The target is the hybrid cluster protein-associated redox disulfide domain protein of Phaeobacter.

Target sequence: MPPPKLDDPDLPLDILMTTWPETVRVFMDHDMLCVGCMVSPFHSVSEACAEYHLDEEVFRAALADAVELARQNRG

Starting antibody Fv, numbered sequentially along each chain: VH: QVQLQESGPGLVKPSETLSLTCAVSGHSITSKDLLGWIRQPPGRGLEWIGSIFNYRRAKTNPSLKSRATISVDTSKNQFSLKLNSVTAADTAVYYCARLRYPDEYKLYWGQGTLVTVSS VL: DIQLTQSPSFLSASVGDRVTIICRASQGIFISLAWYQQKPGKAPKLLIYAASRLQSGVPSRFSGSGSGTEFTLTISSLQPEDFATYYCQQDLSVPFTFGQGTKVEIK

Predicted complex (target, then binder):
């Protein structure tokens, strides 16, 4: 299977969070129940942003920042 | 009050299809409901069979090797499980469940129905 | 698949005791863990979701904690109606999986 891409519009949240564990903090900082919710395998970033009334572009930038920071800290 | 009730045959012969329906009362099924089936063999633990979200987004337990199909009938306010090619290992109490999301994160269960697979 | 192992499998305690049940996951699941209570002949009842969030209508003597691979359900003062089997369940990834259960008996 091809590796997941963070910006894939159809990527399920469970795969996103397991592939980039550092993104879990971003969801929790926004009080999103995606982390501990049985719905995560069925949702995308776009759908979660719509459900929680978040600006998707801003939220995706936060995800990208978390992933880049984690990459830098690994060295 | 939201209530869920399983129905279907209590006895199914090996190799046949187990069919169950869950009737939902007290509230309509919506696109935001996660609807699921869980089973429990007598005296044993719980096993997730599968769930369906937004009417058509279904995922099932790979251990069932694609034998399970979950569907929704909004006109009857019901959802269903079909499990093909059953064996004695499929004998269990079958529960339907509904998660109301995200407001209350409230999980409702049916009372369960025993299905026995026997000749 | 993510395996969940509960300890102990069997527990005997007195009314008023503090009871603790542990659930360990085979890999990190963040806070994606729920706890259920099941009495004989009844469907499971959700107690705790997201590791520590109490379901509405559940008595406050129940609490959950933990993250990553180890989680705890605590009953601060055991009551006669609390004898039951308790299950943990992970909901990070499909297939959703359950622990083997912990049966709690009142002495």
């Amino acid at each position: 299977m091809p590796p997941p891409k963070l910006d894939d519009p159809d990527l399920p949240l469970d795969i996103l969070m397991t592939t980039w564990p550092e993104t879990v903090r971003v969801f929790m900082d926004h009080d999103m129940l995606c982390v501990g919710c049985m719905v995560s395998p069925f949702h995308s970033v776009s759908e979660a942003c719509a459900e929680y009334h978040l600006d998707e572009e801003v939220f995706r930038a936060a995800l990208a920042d978390a992933v880049e920071l984690a990459r830098q800290n690994r060295g | 009050q939201v209530q869920l009730q399983e129905s279907g045959p209590g006895l199914v012969k090996p190799s046949e299809t187990l069919s169950l329906t869950c009737a939902v009362s007290g509230h309509s099924i919506t696109s935001k409901d996660l609807l699921g089936w869980i089973r429990q063999p007598p005296g044993r633990g719980l096993e997730w069979i599968g769930s369906i979200f937004n009417y058509r987004r279904a995922k099932t337990n790979p251990s069932l090797k694609s034998r399970a199909t979950i569907s929704v009938d909004t006109s009857k306010n019901q959802f269903s499980l079909k499990l093909n090619s059953v064996t004695a290992a499929d004998t269990a109490v079958y529960y339907c469940a509904r998660l109301r999301y995200p407001d209350e994160y409230k999980l409702y269960w049916g009372q369960g129905t025993l299905v026995t697979v026997s000749s | 698949d993510i395996q969940l192992t509960q300890s102990p499998s069997f527990l005997s305690a007195s009314v008023g005791d503090r009871v603790t049940i542990i659930c360990r996951a085979s890999q990190g699941i963040f806070i994606s863990l729920a706890w259920y209570q099941q009495k004989p002949g009844k469907a499971p009842k959700l107690l705790i979701y997201a590791a520590s969030r109490l379901q509405s209508g559940v008595p406050s003597r129940f609490s959950g904690s933990g993250s990553g691979t180890e989680f705890t359900l605590t009953i601060s003062s055991l009551q006669p109606e609390d004898f039951a089997t308790y299950y943990c369940q992970q909901d990070l990834s499909v297939p959703f999986t359950f622990g083997q259960g912990t049966k709690v008996e009142i002495k």

All structures and binding outcomes here are computed predictions, and none has been measured.

## Mutant 1

Problem: How do VH A58I in CDR-H2 and VH L99Y in CDR-H3 affect the starting design?

Solution: They are predicted to be tolerated, and the start remains the running best. VH Ile58, like alanine, only grazes target Phe42. The larger VH Tyr99 trades target Met38 for Cys37 and Val39, so its packing moves without evident benefit.

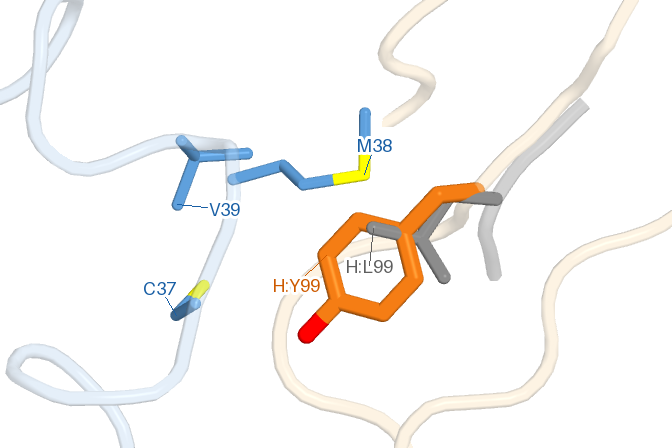
VH L99Y (old side chain gray, new orange) with target Cys37, Met38 and Val39 (blue). Dashes in these pictures mark polar contacts in a single prediction; only those that persist from model to model count as bonds in the text.

## Mutant 2

Problem: What does VH Y105V do in CDR-H3?

Solution: It is predicted to be tolerated, but is not kept. The tyrosine packs against target Leu33 and Cys37 and hydrogen-bonds to the Met38 backbone, while the short valine makes no lasting contact. Those interactions seem dispensable in this design.

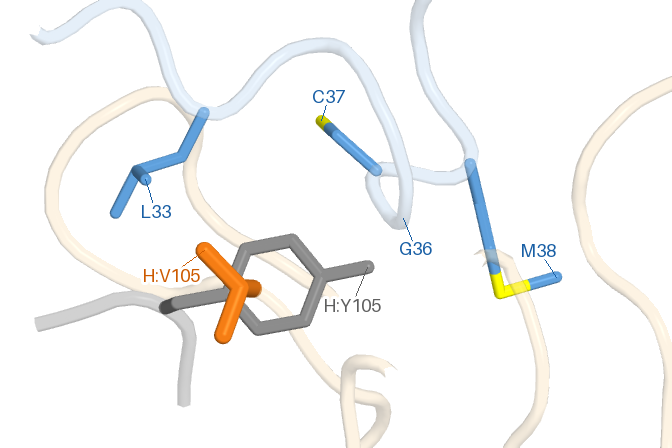
VH Y105V with target Leu33, Cys37 and Met38.

## Mutant 3

Problem: How does CDR-H2 take VH F53M and R57K?

Solution: The model finds them tolerated, leaving the running best unchanged. VH Met53 preserves the packing on target Val39, Phe42 and His43. VH Lys57, still positive, retains the salt bridge to target Glu47 and the hydrogen bond to the Phe42 backbone.

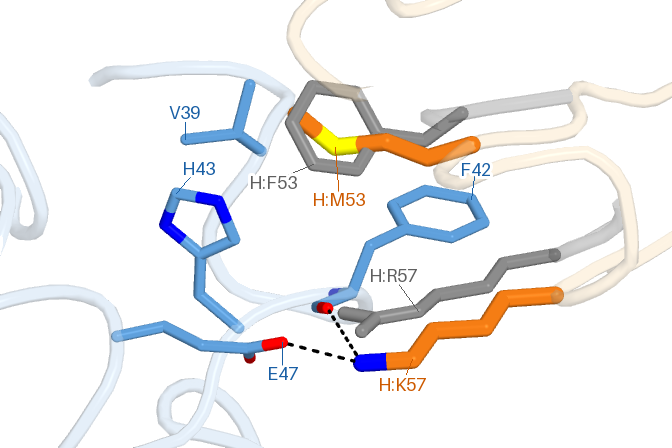
VH F53M and R57K with target Val39, Phe42, His43 and Glu47.

## Mutant 4

Problem: What follows from VL L92I in CDR-L3?

Solution: It is predicted to be damaging and is dropped. Both isomers touch target Thr18, but neighbouring VL Asp91 loses target Gly36, and VH Tyr101 loses Cys37. Branching nearer the backbone may shift the loop.

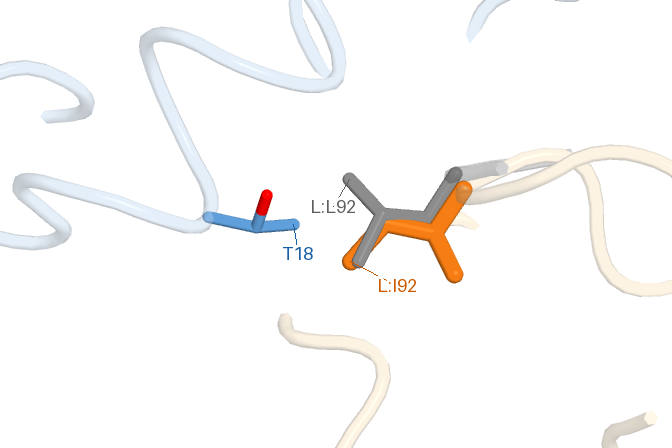
VL L92I with target Thr18.

## Mutant 5

Problem: How do VH F53Y and K59H fare in CDR-H2?

Solution: The pair is predicted to be damaging and is discarded. VH Tyr53 gains a hydrogen bond to target His43 but leaves Val39. VH His59 keeps target Phe42 but loses Pro41, which the longer lysine reaches. Either mutation could be responsible.

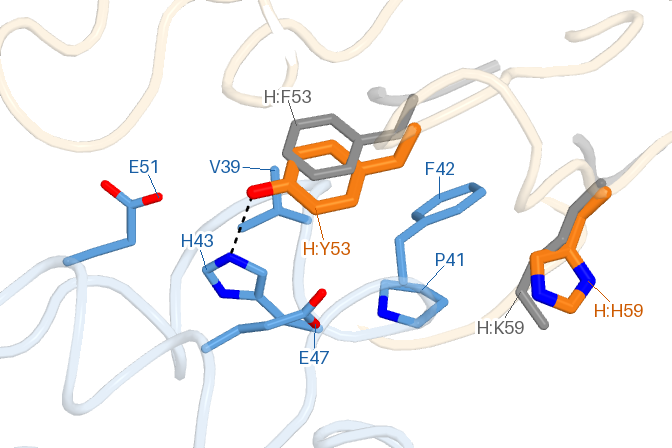
VH F53Y and K59H with target Val39, Pro41, Phe42 and His43.

## Mutant 6

Problem: What comes of VH D103E in CDR-H3 with VL S32F in CDR-L1?

Solution: This mutant is predicted to be advantageous and becomes the running best. VL Phe32 exchanges serine's hydrogen bond to the target Gly36 backbone for packing against Met17, Met28, Val35 and Gly36. VH Glu103 merely brushes target His53, where aspartate had no lasting contact. Covering that nonpolar patch plausibly helps, though the mutations are not separated.

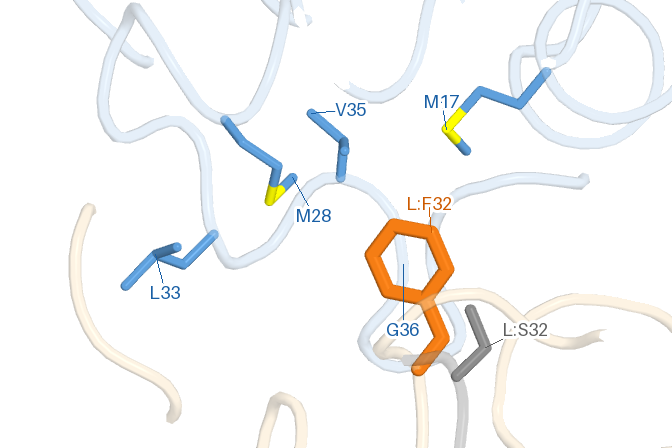
VL S32F with target Met17, Met28, Val35 and Gly36.

## Mutant 7

Problem: What does VH F53Y do alone?

Solution: It is predicted to be advantageous and joins the running best. The ring still packs on target Phe42 and His43, and its added hydroxyl allows a hydrogen bond to His43. VL Asp91 also gains a backbone-to-backbone hydrogen bond with target Cys37. Mutant 5's setback may therefore reflect VH K59H or the earlier background.

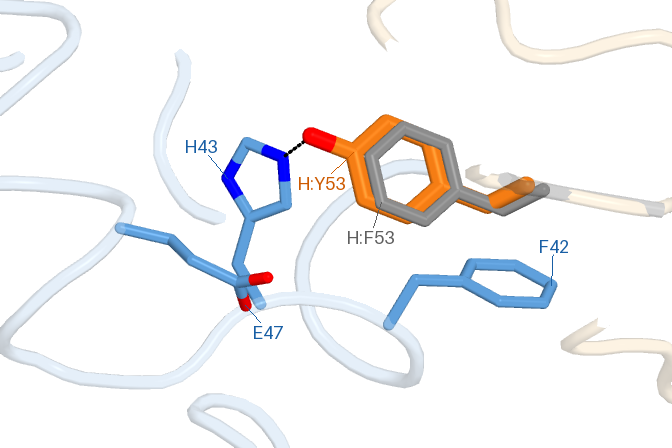
VH F53Y with target Phe42 and His43.

## Mutant 8

Problem: How do VH Y55L in CDR-H2 and VH Y105L in CDR-H3 fare?

Solution: Together they are predicted to be severely damaging, so neither is kept. VH position 55 has no stable target contact either way. VH Leu105 holds target Cys34 but loses Cys37, and VL Asp91 loses its hydrogen bonds to Cys37, suggesting a loosened grip on this loop.

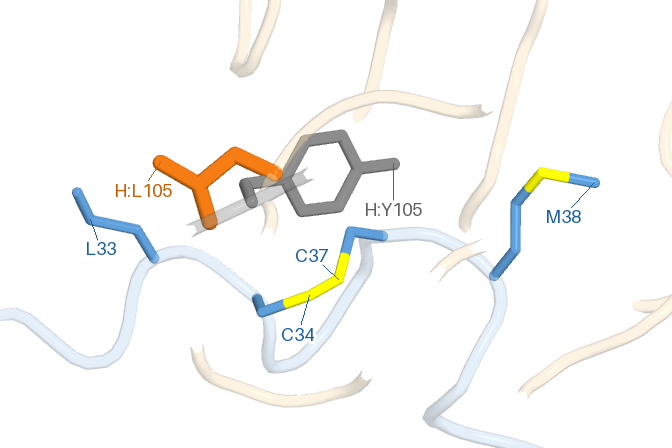
VH Y105L with target Cys34 and Cys37.

## Mutant 9

Problem: What happens with VL F30E in CDR-L1 and VL F96Y in CDR-L3?

Solution: The prediction is severely damaging, and both are rejected. In the running best, VL Phe30 covers target Met17, Pro21 and Val24, and VL Phe96 covers Met38 and Pro41. A charge or hydroxyl may suit these nonpolar surfaces poorly, but the mutant cannot be placed reliably, so its contacts are unknown.

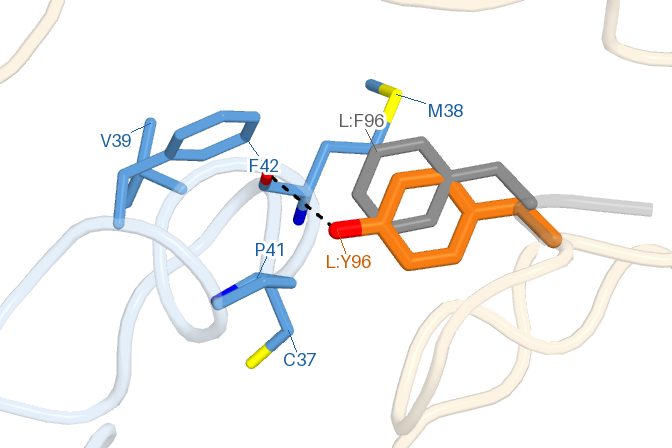
VL F96Y with target Met38 and Pro41.

## Mutant 10

Problem: What do VH Y101H in CDR-H3 and VL D91V in CDR-L3 do?

Solution: They are predicted to be damaging and are left behind. The smaller VH His101 gives up tyrosine's packing on target Val39, His43 and Tyr52 and its hydrogen bond to His43. VL Val91 still touches target Cys37 and Met38 but loses the hydrogen bonds to their backbone. Either loss could matter.

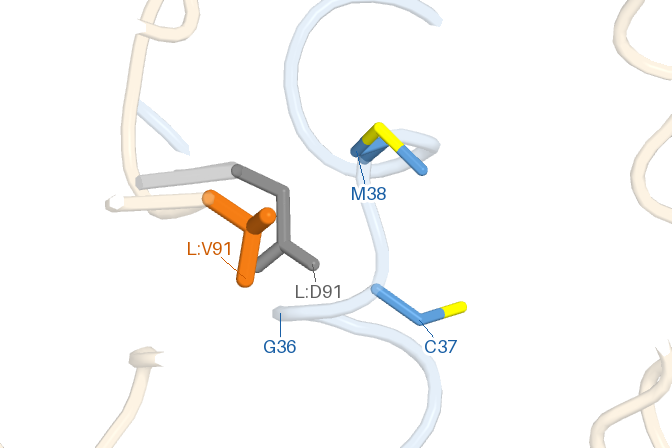
VL D91V with target Cys37 and Met38.

## Mutant 11

Problem: How does VH Y105L fare by itself?

Solution: It is predicted to be severely damaging and is rejected. Leucine again keeps target Cys34 and loses Cys37, and the backbone pairing of VL Asp91 with Cys37 disappears. Since valine is tolerated in the starting design, the need for tyrosine may depend on the mutations adopted since.

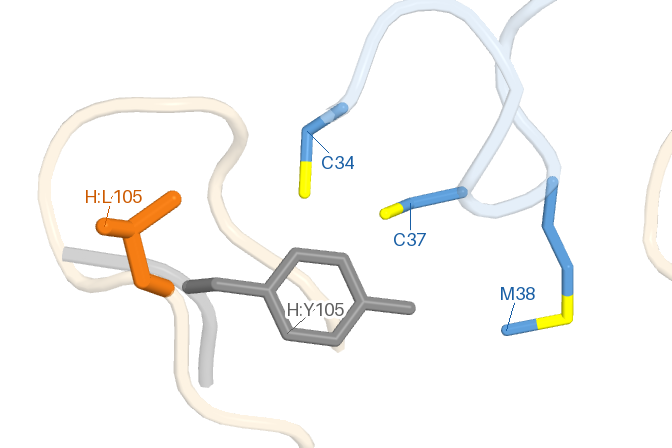
VH Y105L with target Cys34, Cys37 and Met38.

## Mutant 12

Problem: What results from VH Y53W with VH Y101F?

Solution: The running best stands, as this pair is predicted to be severely damaging. Both rings still pack, and VH Phe101 even adds target Cys34 and Glu51. However, both hydrogen bonds to target His43 vanish with the hydroxyls, and VL Asp91 loses its bonds to Cys37. Extra packing apparently cannot compensate.

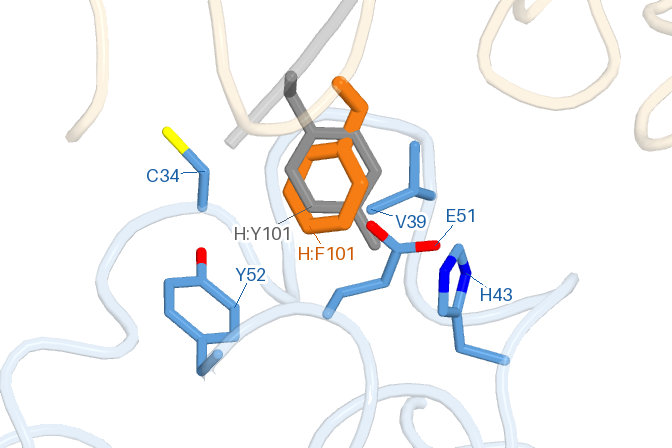
VH Y101F with target Cys34, Val39, His43, Glu51 and Tyr52.

## Mutant 13

Problem: How do VH L107Q in CDR-H3 and VL F96L in CDR-L3 fare?

Solution: They are predicted to be damaging and are not adopted. Polar VH Gln107 hardly reaches target Met38, against which leucine packs. The smaller VL Leu96 keeps Met38 but loses Pro41. Thinner nonpolar cover may explain the result, although VH Tyr101 also loses packing on target Val39 and His43.

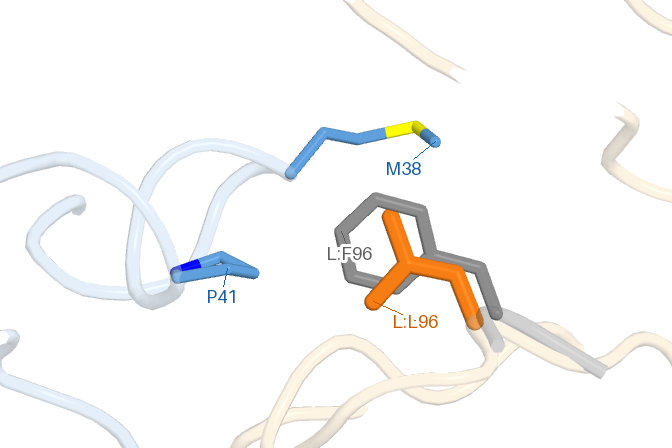
VL F96L with target Met38 and Pro41.

## Mutant 14

Problem: What does VH Y55L do alone?

Solution: The model rates it damaging, and the tyrosine stays. Neither side chain holds the target, so the contacts offer no explanation. The tyrosine might support the shape of CDR-H2.

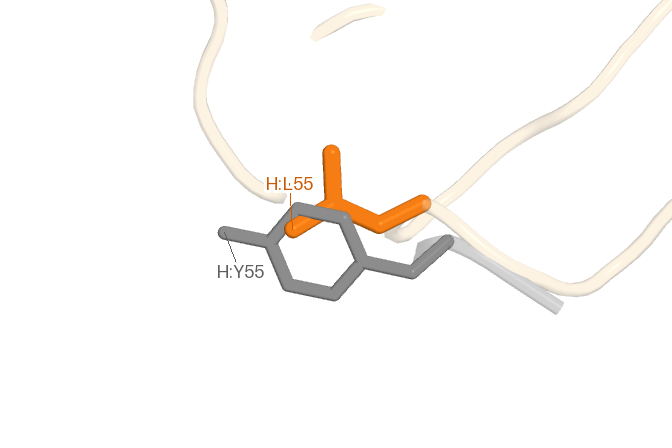
VH Y55L, with no target residue near enough to draw.

## Mutant 15

Problem: What follows from VH S51T in CDR-H2 and VL Y49R in the framework?

Solution: This combination is predicted to be severely damaging and is dropped. VH Thr51 packs on target Phe42 as serine does. VL Arg49 replaces tyrosine's packing on target Cys34 with glancing contacts to Leu33, Cys34 and Cys37. A charge may suit this uncharged loop poorly, though the threonine could also contribute.

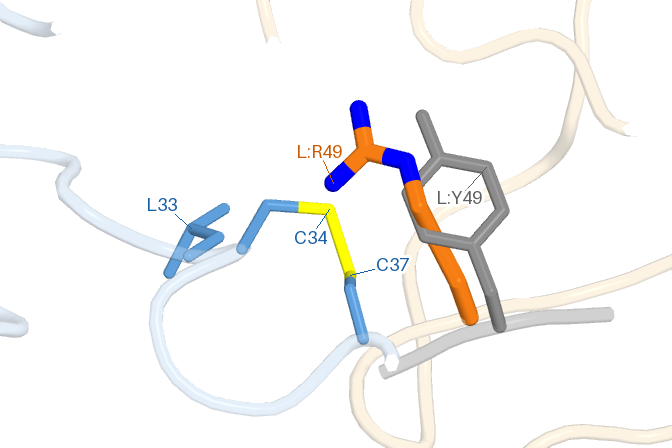
VL Y49R with target Leu33, Cys34 and Cys37.

## Mutant 16

Problem: How does CDR-H3 take VH E104P?

Solution: Proline is predicted to be severely damaging, so glutamate remains. Neither has a lasting target contact, yet VH Tyr105 and VL Tyr49 both lose target Cys34, and VL Asp91 loses its backbone pairing with Cys37. Proline's constrained backbone probably reshapes CDR-H3.

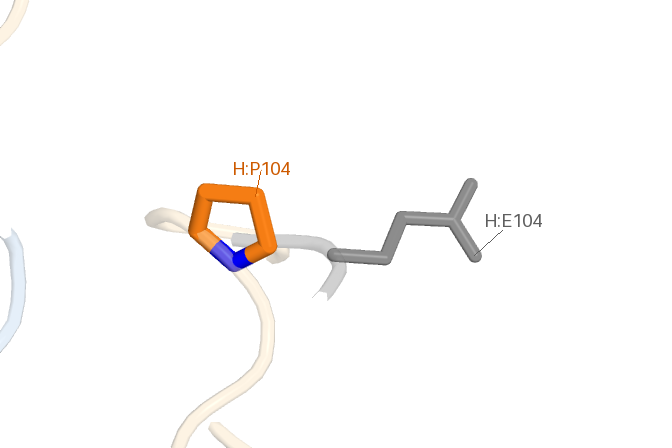
VH E104P, with the old binder overlaid on the new pose and no target residue near enough to draw.

## Mutant 17

Problem: What do VH Y53L and the reversion VL F32S do?

Solution: They are predicted to be severely damaging and are discarded. VH Leu53 keeps target Phe42 but loses both packing and hydrogen bonding with His43. VL Ser32 regains its bond to the target Gly36 backbone but gives up packing on Met17, Val35 and Gly36. Losing either ring could be costly.

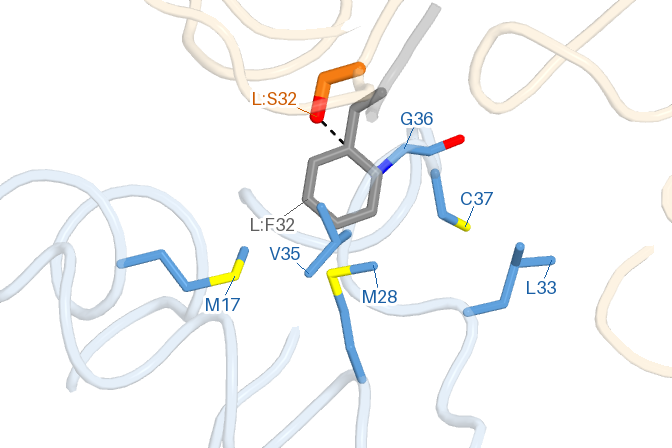
VL F32S with target Met17, Val35 and Gly36.

## What the target wants

Mutant 7 is the overall best, carrying VH F53Y, VH D103E and VL S32F. Its predicted binding is far better than the start's, with moderate confidence in the modelled interface.

Final design: VH: QVQLQESGPGLVKPSETLSLTCAVSGHSITSKDLLGWIRQPPGRGLEWIGSIYNYRRAKTNPSLKSRATISVDTSKNQFSLKLNSVTAADTAVYYCARLRYPEEYKLYWGQGTLVTVSS VL: DIQLTQSPSFLSASVGDRVTIICRASQGIFIFLAWYQQKPGKAPKLLIYAASRLQSGVPSRFSGSGSGTEFTLTISSLQPEDFATYYCQQDLSVPFTFGQGTKVEIK

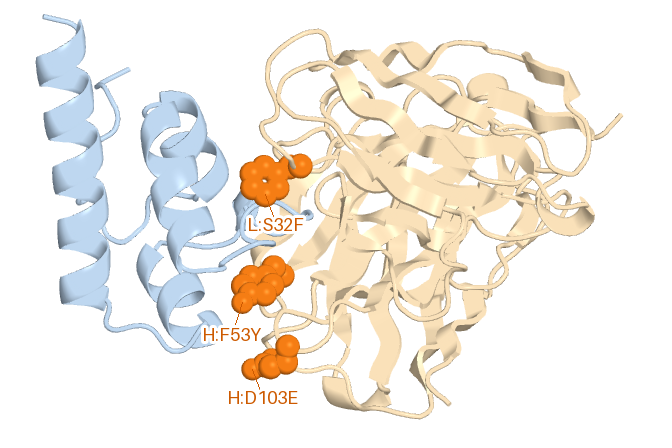
The final complex, with the target pale blue, the binder pale orange and side chains that differ from the start as orange spheres.

The predictions favor nonpolar cover for the target's hydrophobic surfaces: VL Phe30 and Phe32 around Met17, and VH Leu107 and VL Phe96 on Met38. At target His43 they favor tyrosines that both pack and hydrogen-bond, at VH positions 53 and 101. VH Tyr105, VL Tyr49 and VL Asp91 hold the target loop from Cys34 to Met38, while positive VH Lys32 and Arg57 pair with target Glu51 and Glu47. Support for many of these choices comes from paired mutations or contacts alone.

In the final background, the predictions argue against leucine at VH positions 55 and 105 and proline at VH position 104, even though positions 55 and 104 have no steady target contact. More tentatively, they favor avoiding charges against the nonpolar patches and any change that breaks the hydrogen bonds to target His43 or the Cys37 backbone.